Antibody substitutions against a Weaselvirus minor tail protein

Target, the minor tail protein of Weaselvirus: MRNEPFIGERFPVSEFTQSDIGAYIRFPWKSKEGQLHLIVTGELRQISYNSSEVHLNLVGISHEYGDLEEFTFPSGFEVEIVDPKEPGLI

Starting antibody Fv, numbered sequentially along each chain: VH: QVQLQESGPGLVKPSETLSLTCTVSGGSISDRNVQWGWIRQPPGKGLEWIGSIYVDVVDFYNPSLKSRVTISVDTSKNQFSLKMNSMTAADTAVYYCARLSFAKGPSRREGYGHYFDYWGQGTLVTVSS VL: QSALTQPPSVSGAPGQRVAISCTGSSANIGRYSAVHWYQQLPRTAPKLLIYGNSKRASGVPDRFSGSQSGTSASLVITGLQPEDEADYFCQSYDSSSYSEVFGTGTKVTVL

Structure prediction before any mutation:
């Protein structure tokens, strides 16, 4: 039986595949220099790898045609899978 | 290979701030695929994760301690540190620094997680007036 | 407060088999996290034994084995030796508390 994404699941970025494009994810992040603590939520549009890192390109949940924003992760980093209809998400 | 060693005071007064440093040797603290963390163990009791950090990415904290804990990194010295505010007698414990690595399971959604593969020797911190 | 429960102690004679259980929930054992195991000799730091449910860390004898089923895990020591007398802890990630969690610990006594 195929394992489907589960809302609320913590998922390692290194395990995303093409079938996961369109998933909505949420993760904590620190701004450069550590001054701001962020919670990032977005729709997964591209996945790529170099050497030991995973690059995810996201758009805002309500911005179907917005510019992609790239986040670079360690391969063991885990993100939350979220429901785009979750109250308060937007 | 990778070795970790804690340093800092063994005695802290109530309400004061604990400051510990972990020196990493035999490897780089800037390794992007590991986390660096702190665990404590009250005398005769079990282990409690305090927090961990992916350098220059994000830090994670035990929610019960988050309001008074900060982990920081000094890459030029290959060190990371723990600060814990408002210490009480309940915080008396052996404090360990450790490295966390990621385990892949047999399938994409099974058997993955982070584990502590290298530990420092531990340092006893007593909170006493 | 640990989300992973272990028996406080187990004992066996040299050469015997002992098993240590680690009981959790769907939030912290199985689909969302592997279980890892540590040995802590008296007055020393914990040492990794088993990771990813069943993989032995470097240098760990094959008489140590781990398994996971449902929301529980087990560490088995066969051919029990006097030097195996120690505290043993399981560990996993608990998705409900967003925390790495350790089991309550088990003292193994060699008779």
């Amino acid at each position: 039986m195929r394992n489907e994404p589960f809302i609320g699941e913590r998922f390692p970025v290194s395990e995303f595949t093409q079938s996961d494009i369109g998933a909505y994810i949420r993760f904590p992040w620190k701004s450069k220099e550590g001054q701001l603590h962020l919670i990032v939520t977005g729709e997964l549009r591209q996945i790529s790898y170099n050497s030991s890192e995973v690059h995810l390109n996201l758009v805002g949940i309500s911005h179907e045609y917005g510019d992609l924003e790239e986040f670079t992760f360690p391969s063991g980093f885990e993100v939350e899978i979220v429901d785009p209809k979750e109250p308060g998400l937007i | 290979q990778v070795q970790l060693q804690e340093s800092g005071p063994g005695l802290v007064k109530p309400s004061e701030t604990l400051s510990l440093t972990c020196t990493v040797s035999g490897g780089s603290i800037s390794d992007r695929n590991v986390q660096w963390g702190w665990i404590r163990q009250p005398p005769g009791k079990g282990l409690e994760w305090i927090g961990s950090i992916y350098v220059d990415v994000v830090d994670f904290y035990n929610p019960s301690l988050k309001s008074r804990v900060t982990i920081s990194v000094d890459t030029s010295k290959n060190q990371f540190s723990l600060k814990m505010n408002s210490m009480t007698a309940a915080d008396t414990a052996v404090y360990y620094c450790a490295r966390l690595s990621f385990a892949k399971g047999p399938s994409r959604r099974e058997g993955y997680g982070h584990y502590f593969d290298y530990w420092g020797q531990g340092t006893l911190v007593t909170v006493s007036s | 407060q640990s989300a992973l429960t272990q028996p406080p102690s187990v004992s066996g004679a040299p050469g015997q088999r002992v098993a240590i259980s680690c009981t959790g929930s769907s939030a912290n054992i199985g689909r969302y996290s592997a279980v890892h195991w540590y040995q802590q000799l008296p007055r020393t730091a914990p040492k990794l034994l088993i990771y990813g449910n069943s993989k032995r860390a470097s240098g760990v004898p094959d008489r140590f084995s781990g398994s996971q089923s449902g929301t529980s895990a087990s560490l088995v020591i066969t051919g029990l030796q006097p030097e195996d007398e120690a505290d043993y802890f399981c560990q996993s990630y608990d998705s409900s508390s967003y925390s790495e969690v350790f089991g309550t610990g088990t003292k193994v006594t060699v008779l």

All structures and binding effects described here are computed predictions, and none has been measured.

1. What does heavy V57F do in CDR-H2? It is predicted to stabilize the complex. Valine lies against target W29, P74 and F77 and makes a backbone hydrogen bond with K30. Phenylalanine keeps the same partners, and its larger nonpolar surface may cover this hydrophobic patch more fully. The variant becomes the best design so far.

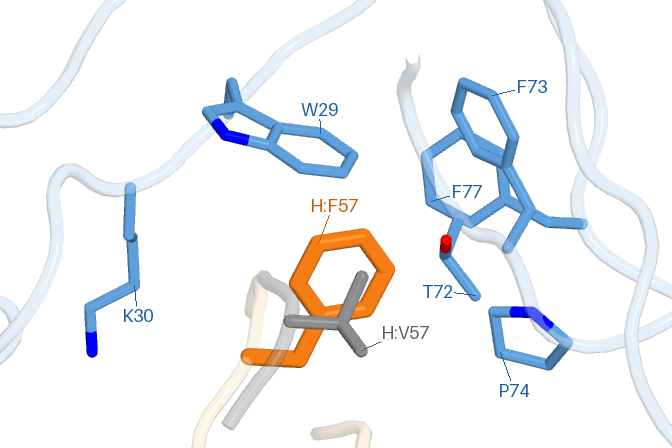
Heavy V57F with target W29, K30, P74 and F77, showing the old side chain in gray, the new one in orange and the target in blue. Throughout, dashed lines are the polar contacts of just the one model drawn; the text goes by what most predictions agree on, which may be fewer bonds.

2. How do heavy Y112H and light Y32I fare together? The design ranks higher, and both are kept. In CDR-H3, histidine preserves the tyrosine's contacts with target P12 and E15. In CDR-L1, position 32 trades target E9 for F6, F11 and P12, nonpolar neighbours that suit isoleucine. Target F6 also loses light R31 and gains heavy R109. The hydrophobic match is a plausible cause, though neither substitution is tested alone.

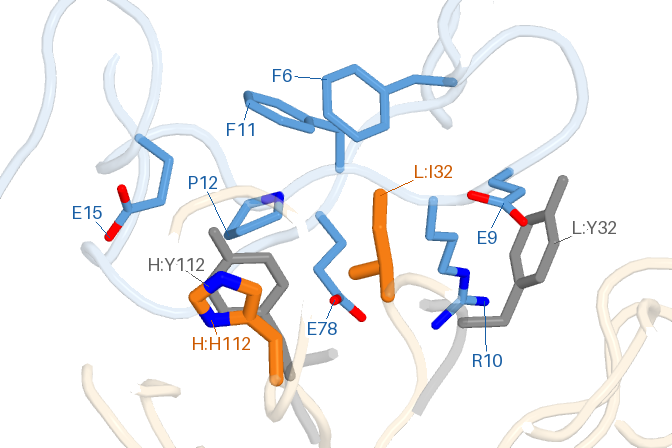
Light Y32I and heavy Y112H with target F6, E9, F11, P12 and E15.

3. What follows from heavy D59Y, heavy F60L and light Y93W? The modelled interface deteriorates, so all three are dropped. In CDR-H2, D59 only grazes target H37, whereas tyrosine reaches K30. F60 touches target P28 and F77, but leucine retains only P28. In CDR-L3, tryptophan rests against target R10 as tyrosine does. Losing the aromatic contact with F77 may be the cost, but any of the three could contribute.

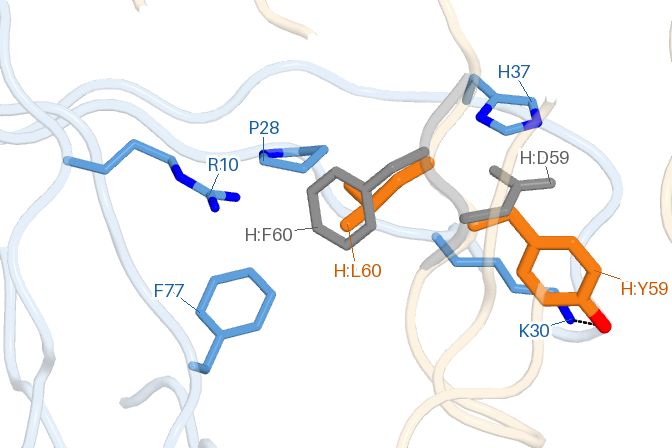
Heavy F60L and D59Y with target R10, P28, K30, H37 and F77.

4. Do heavy N33D and D59S make a difference? The pair is predicted to be neutral and is not adopted. N33, in CDR-H1, brushes target S52, P74 and S75, and aspartate stays just as marginal. Serine at 59 gives up the faint contact with target H37. Light Y98 gains a hydrogen bond to target E80, but with no overall benefit.

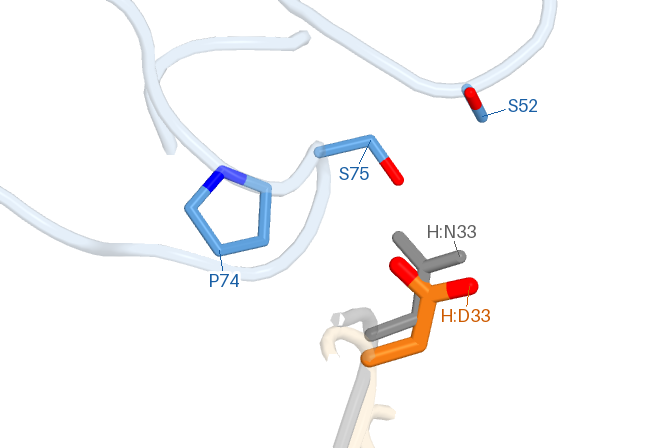
Heavy N33D with target S52, P74 and S75.

5. What about heavy D59T on its own? It ranks about level with the best design so far, which stays in place. Threonine, like serine, has no lasting contact with the target. The aspartate's slight touch on target H37 therefore seems to contribute little.

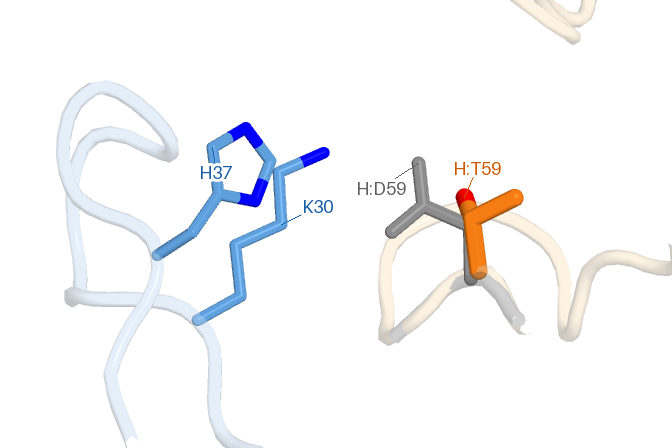
Heavy D59T with target K30 and H37.

6. How does the complex respond to heavy V34A in CDR-H1? The modelled interface is essentially unchanged, and V34 remains. Neither valine nor alanine steadily engages the target, which probably explains why the smaller side chain is tolerated. Neighbouring heavy N33 picks up a hydrogen bond to the backbone of target S75, to little apparent effect.

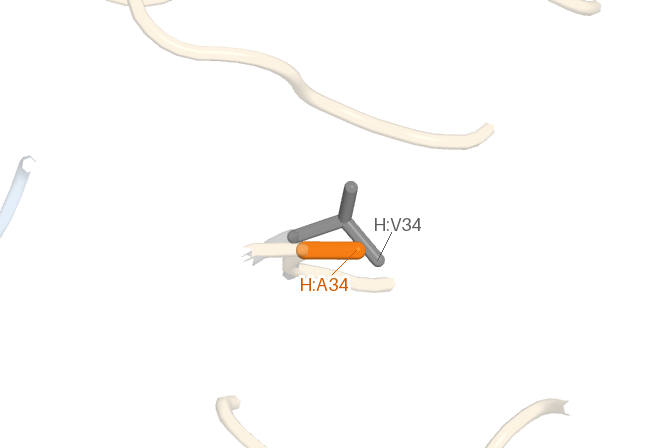
Heavy V34A, with no target residue close enough to be drawn.

7. What happens with heavy Y54R and H114E? They are predicted to destabilize the complex severely and are discarded. Y54, in CDR-H2, lies against target P74 and F77, while H114, in CDR-H3, hydrogen-bonds to the target G76 backbone and touches E78. The variant cannot be placed reliably on the target, so its contacts are unknown. Arginine may suit the nonpolar patch poorly, and glutamate may repel E78.

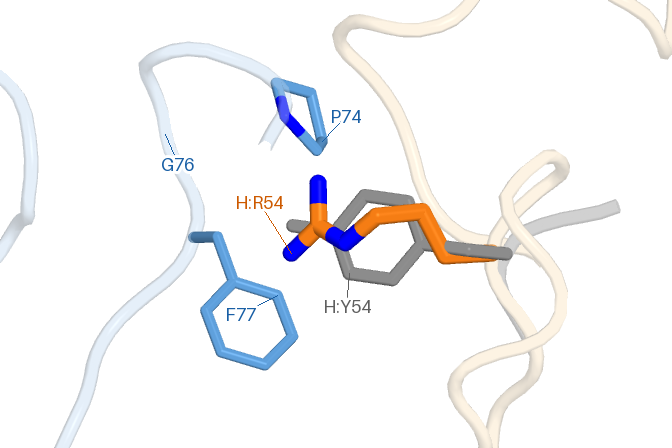
Heavy Y54R with target P74, G76 and F77.

8. What is the effect of heavy F102H in CDR-H3? This substitution is predicted to be beneficial and is carried forward. Phenylalanine contacts target P12, G76 and E78. Histidine lets go of P12, keeps the others and adds a hydrogen bond to E78, while light I32 gains contact with target E9. A ring with polar nitrogens likely makes a better neighbour for a carboxylate than a purely hydrophobic one.

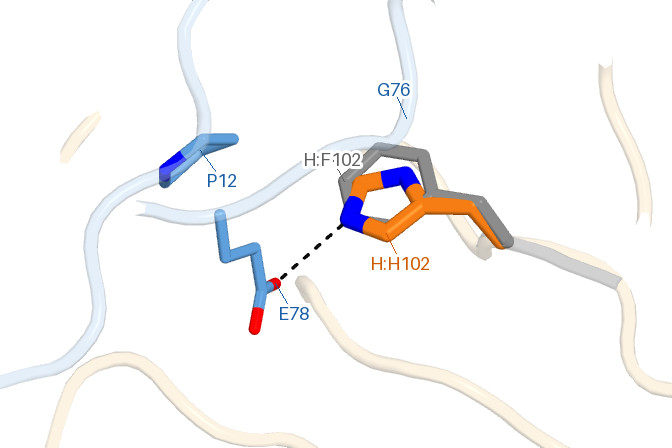
Heavy F102H with target P12, G76 and E78.

9. Where do heavy Y54T and K104H lead? The design ranks far lower, and neither is retained. Threonine removes the ring that meets target P74 and F77. In CDR-H3, a mostly uncharged histidine replaces the lysine that forms a salt bridge with target E15. No dependable arrangement of the complex emerges, and either loss could be responsible.

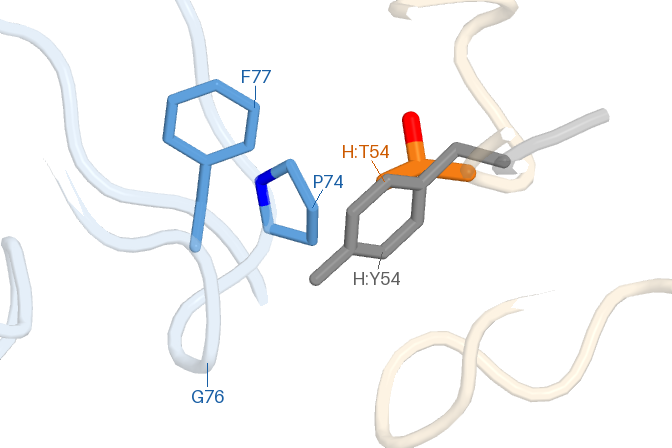
Heavy Y54T with target P74, G76 and F77.

10. How do heavy R108H and light I32L compare with the best design so far? They are predicted to be deleterious and are set aside. R108, in CDR-H3, lies along target F11 and E15, hydrogen-bonds to the E15 backbone and forms a salt bridge with D20. Histidine manages only the contact with E15. Leucine keeps isoleucine's partners, target F6, E9 and F11, so the loss of arginine's reach and charge is the likelier explanation.

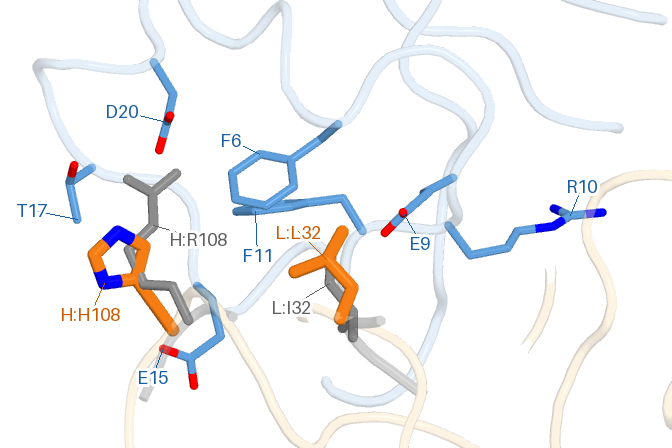
Light I32L and heavy R108H with target F6, E9, F11, E15 and D20.

11. What does heavy R109S change in CDR-H3? The ranking stays about the same, and arginine is left in place. Both side chains touch target F6. Since the small, uncharged serine does about as well, this contact appears to need neither length nor positive charge.

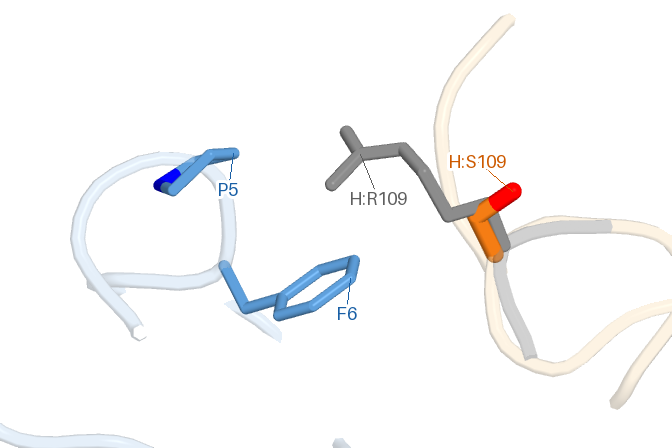
Heavy R109S with target P5 and F6.

12. What comes of combining heavy H102N, R108Y and R109D? The modelled interface deteriorates sharply, and the set is rejected. It replaces the histidine bonded to target E78, the arginine paired with D20 and the arginine beside F6. The new contacts cannot be read because the binding arrangement is uncertain. Shifting CDR-H3 toward negative charge probably suits this acidic surface badly, though the individual effects cannot be separated.

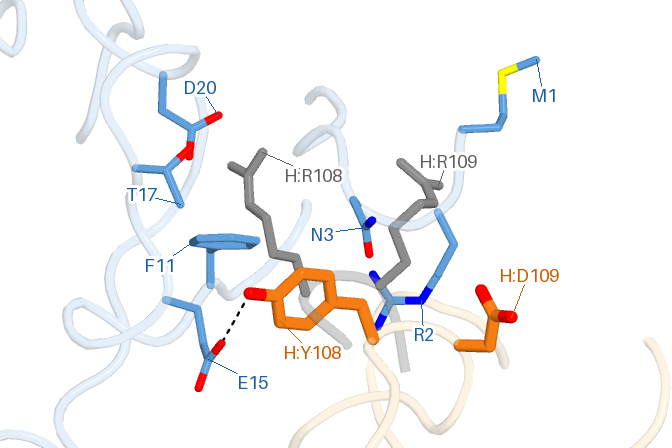
Heavy R108Y and R109D with target F11, E15, T17 and D20.

13. How do heavy D59E, heavy H114Y and light R31K work out? Together they are predicted to stabilize the complex, and all enter the best design so far. Glutamate, longer than aspartate, reaches target K30 to form a salt bridge. Y114 keeps the histidine's contact with target E78 and hydrogen bond to the G76 backbone, adding a hydrogen bond to E78 and contact with R10. The backbones of heavy G113 and light I32 gain hydrogen bonds to target E78 and E9, respectively. These gains may outweigh the losses: light K31 touches target E9 without arginine's salt bridge, and heavy F57 loses its hydrogen bond to K30.

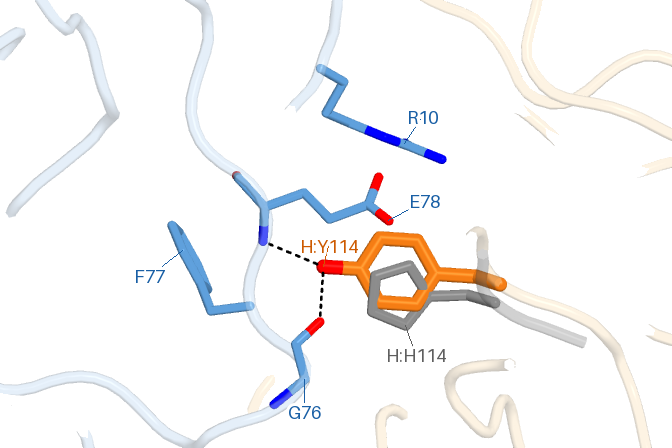
Heavy H114Y with target R10, G76, F77 and E78.

14. What results from heavy G113H with light I32A? The pair is predicted to be strongly deleterious and goes no further. G113, in CDR-H3, bonds through its backbone to target E78, and I32 covers target F6, E9 and F11. The variant has no trustworthy placement on the target. Histidine might crowd or reshape the loop, while alanine would offer much less hydrophobic surface.

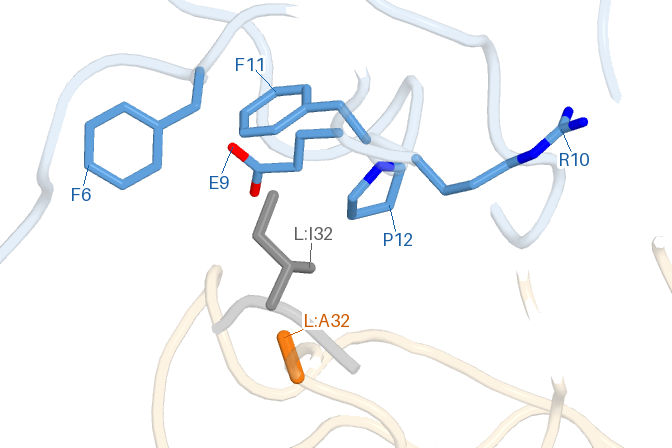
Light I32A with target F6, E9, F11 and P12.

15. What do heavy Y54W, heavy R108K and light Y93K bring? This combination ranks lower and is not kept. Tryptophan still meets target P74 and F77. K108 preserves the salt bridge with target D20 and contacts with F11 and E15, exchanging F6 for F16. Light K93 forms a salt bridge with target E78 but puts a positive charge beside R10, where tyrosine rested. Heavy H102 and G113 lose their hydrogen bonds to E78. Repulsion and this disruption may outweigh the gains, which include a salt bridge from heavy R109 to target E9.

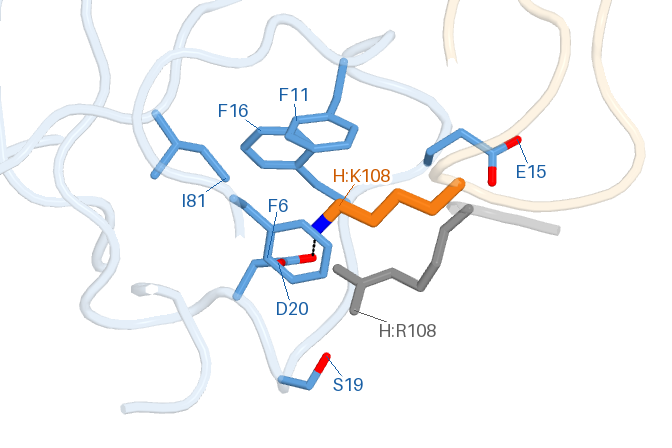
Heavy R108K with target F6, F11, E15, F16 and D20.

16. What happens when heavy F57I is paired with V58A? The modelled interface improves, and both are carried forward. Isoleucine keeps target W29, P74 and F77 and restores the backbone hydrogen bond with K30. Alanine at 58 loses target W29 but retains P28 and F77. Heavy Y54 gains a hydrogen bond to the target G76 backbone, while light I32 loses its bond to E9. Phenylalanine outranks valine at 57 in round 1, so smaller is not simply better. This pair may let CDR-H2 settle more closely.

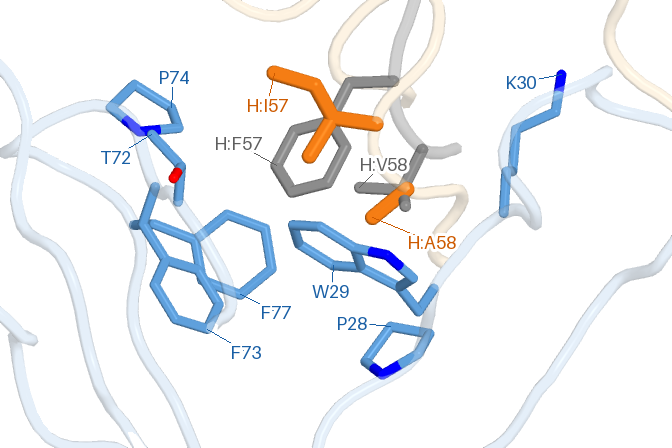
Heavy F57I and V58A with target P28, W29, K30, P74 and F77.

17. How does the design respond to heavy I57P and Y114G? They are predicted to destabilize the complex greatly, and both are dropped. Proline lacks a backbone NH and restricts the loop, which could disturb the pairing of I57 with target K30. Glycine removes the side chain that engages target R10, G76 and E78. With no reliable model of the bound variant, both explanations remain inferences.

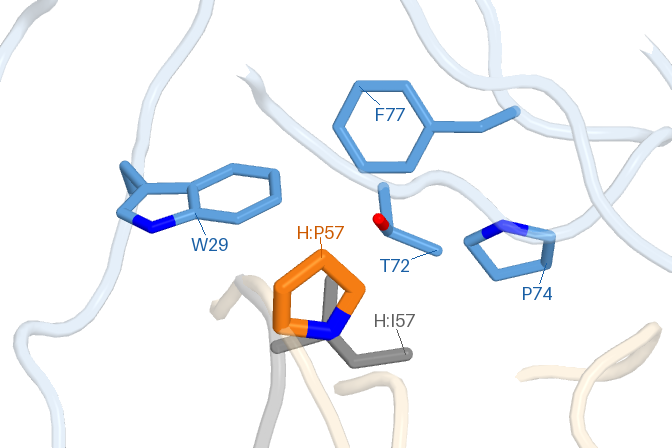
Heavy I57P with target W29, T72, P74 and F77.

The best design overall comes from round 16. It ranks far higher than the start, and its interface is predicted with confidence. It carries heavy V57I, V58A, D59E, F102H, Y112H and H114Y, with light R31K and Y32I.

Final antibody: VH: QVQLQESGPGLVKPSETLSLTCTVSGGSISDRNVQWGWIRQPPGKGLEWIGSIYVDIAEFYNPSLKSRVTISVDTSKNQFSLKMNSMTAADTAVYYCARLSHAKGPSRREGHGYYFDYWGQGTLVTVSS VL: QSALTQPPSVSGAPGQRVAISCTGSSANIGKISAVHWYQQLPRTAPKLLIYGNSKRASGVPDRFSGSQSGTSASLVITGLQPEDEADYFCQSYDSSSYSEVFGTGTKVTVL

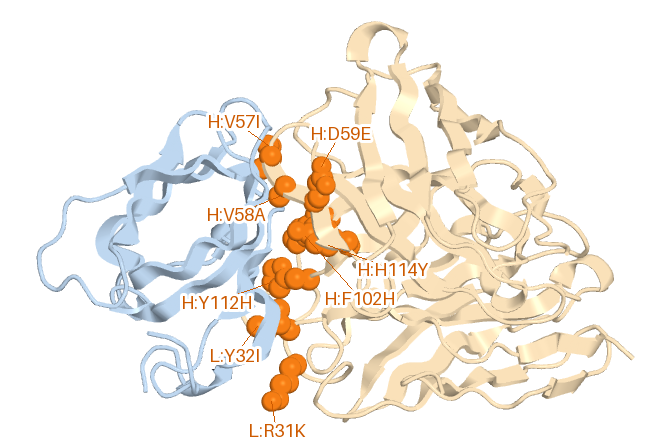
The whole final complex, with the target in pale blue, the binder in pale orange and side chains that differ from the start as orange spheres.

What does this target want from a binder? Over target P28, W29, P74 and F77, the predictions favor nonpolar cover: tyrosine at heavy 54, phenylalanine at heavy 60, and isoleucine with alanine at heavy 57 and 58. Target F6 and F11 likewise suit a hydrophobic side chain such as light I32.

Around target G76 and E78, the predictions favor hydrogen-bonding rings at heavy H102 and Y114, with glycine at heavy 113. Elsewhere they favor complementary charges: heavy K104 with target E15, R108 with D20, R32 with E53 and E59 with K30, along with light K31 with target E9 and light E100 with R10. Heavy 34 and 109 tolerate the smaller residues tried.

The predictions argue against replacing heavy Y54 or R108, shrinking light I32, and putting proline at heavy 57, bulk at heavy 113 or glycine at heavy 114. They also disfavor acidic residues facing target E78 and basic ones beside R10. These cautions all come from combined substitutions, so they are less certain than the predicted benefit of heavy F102H, which is tested alone.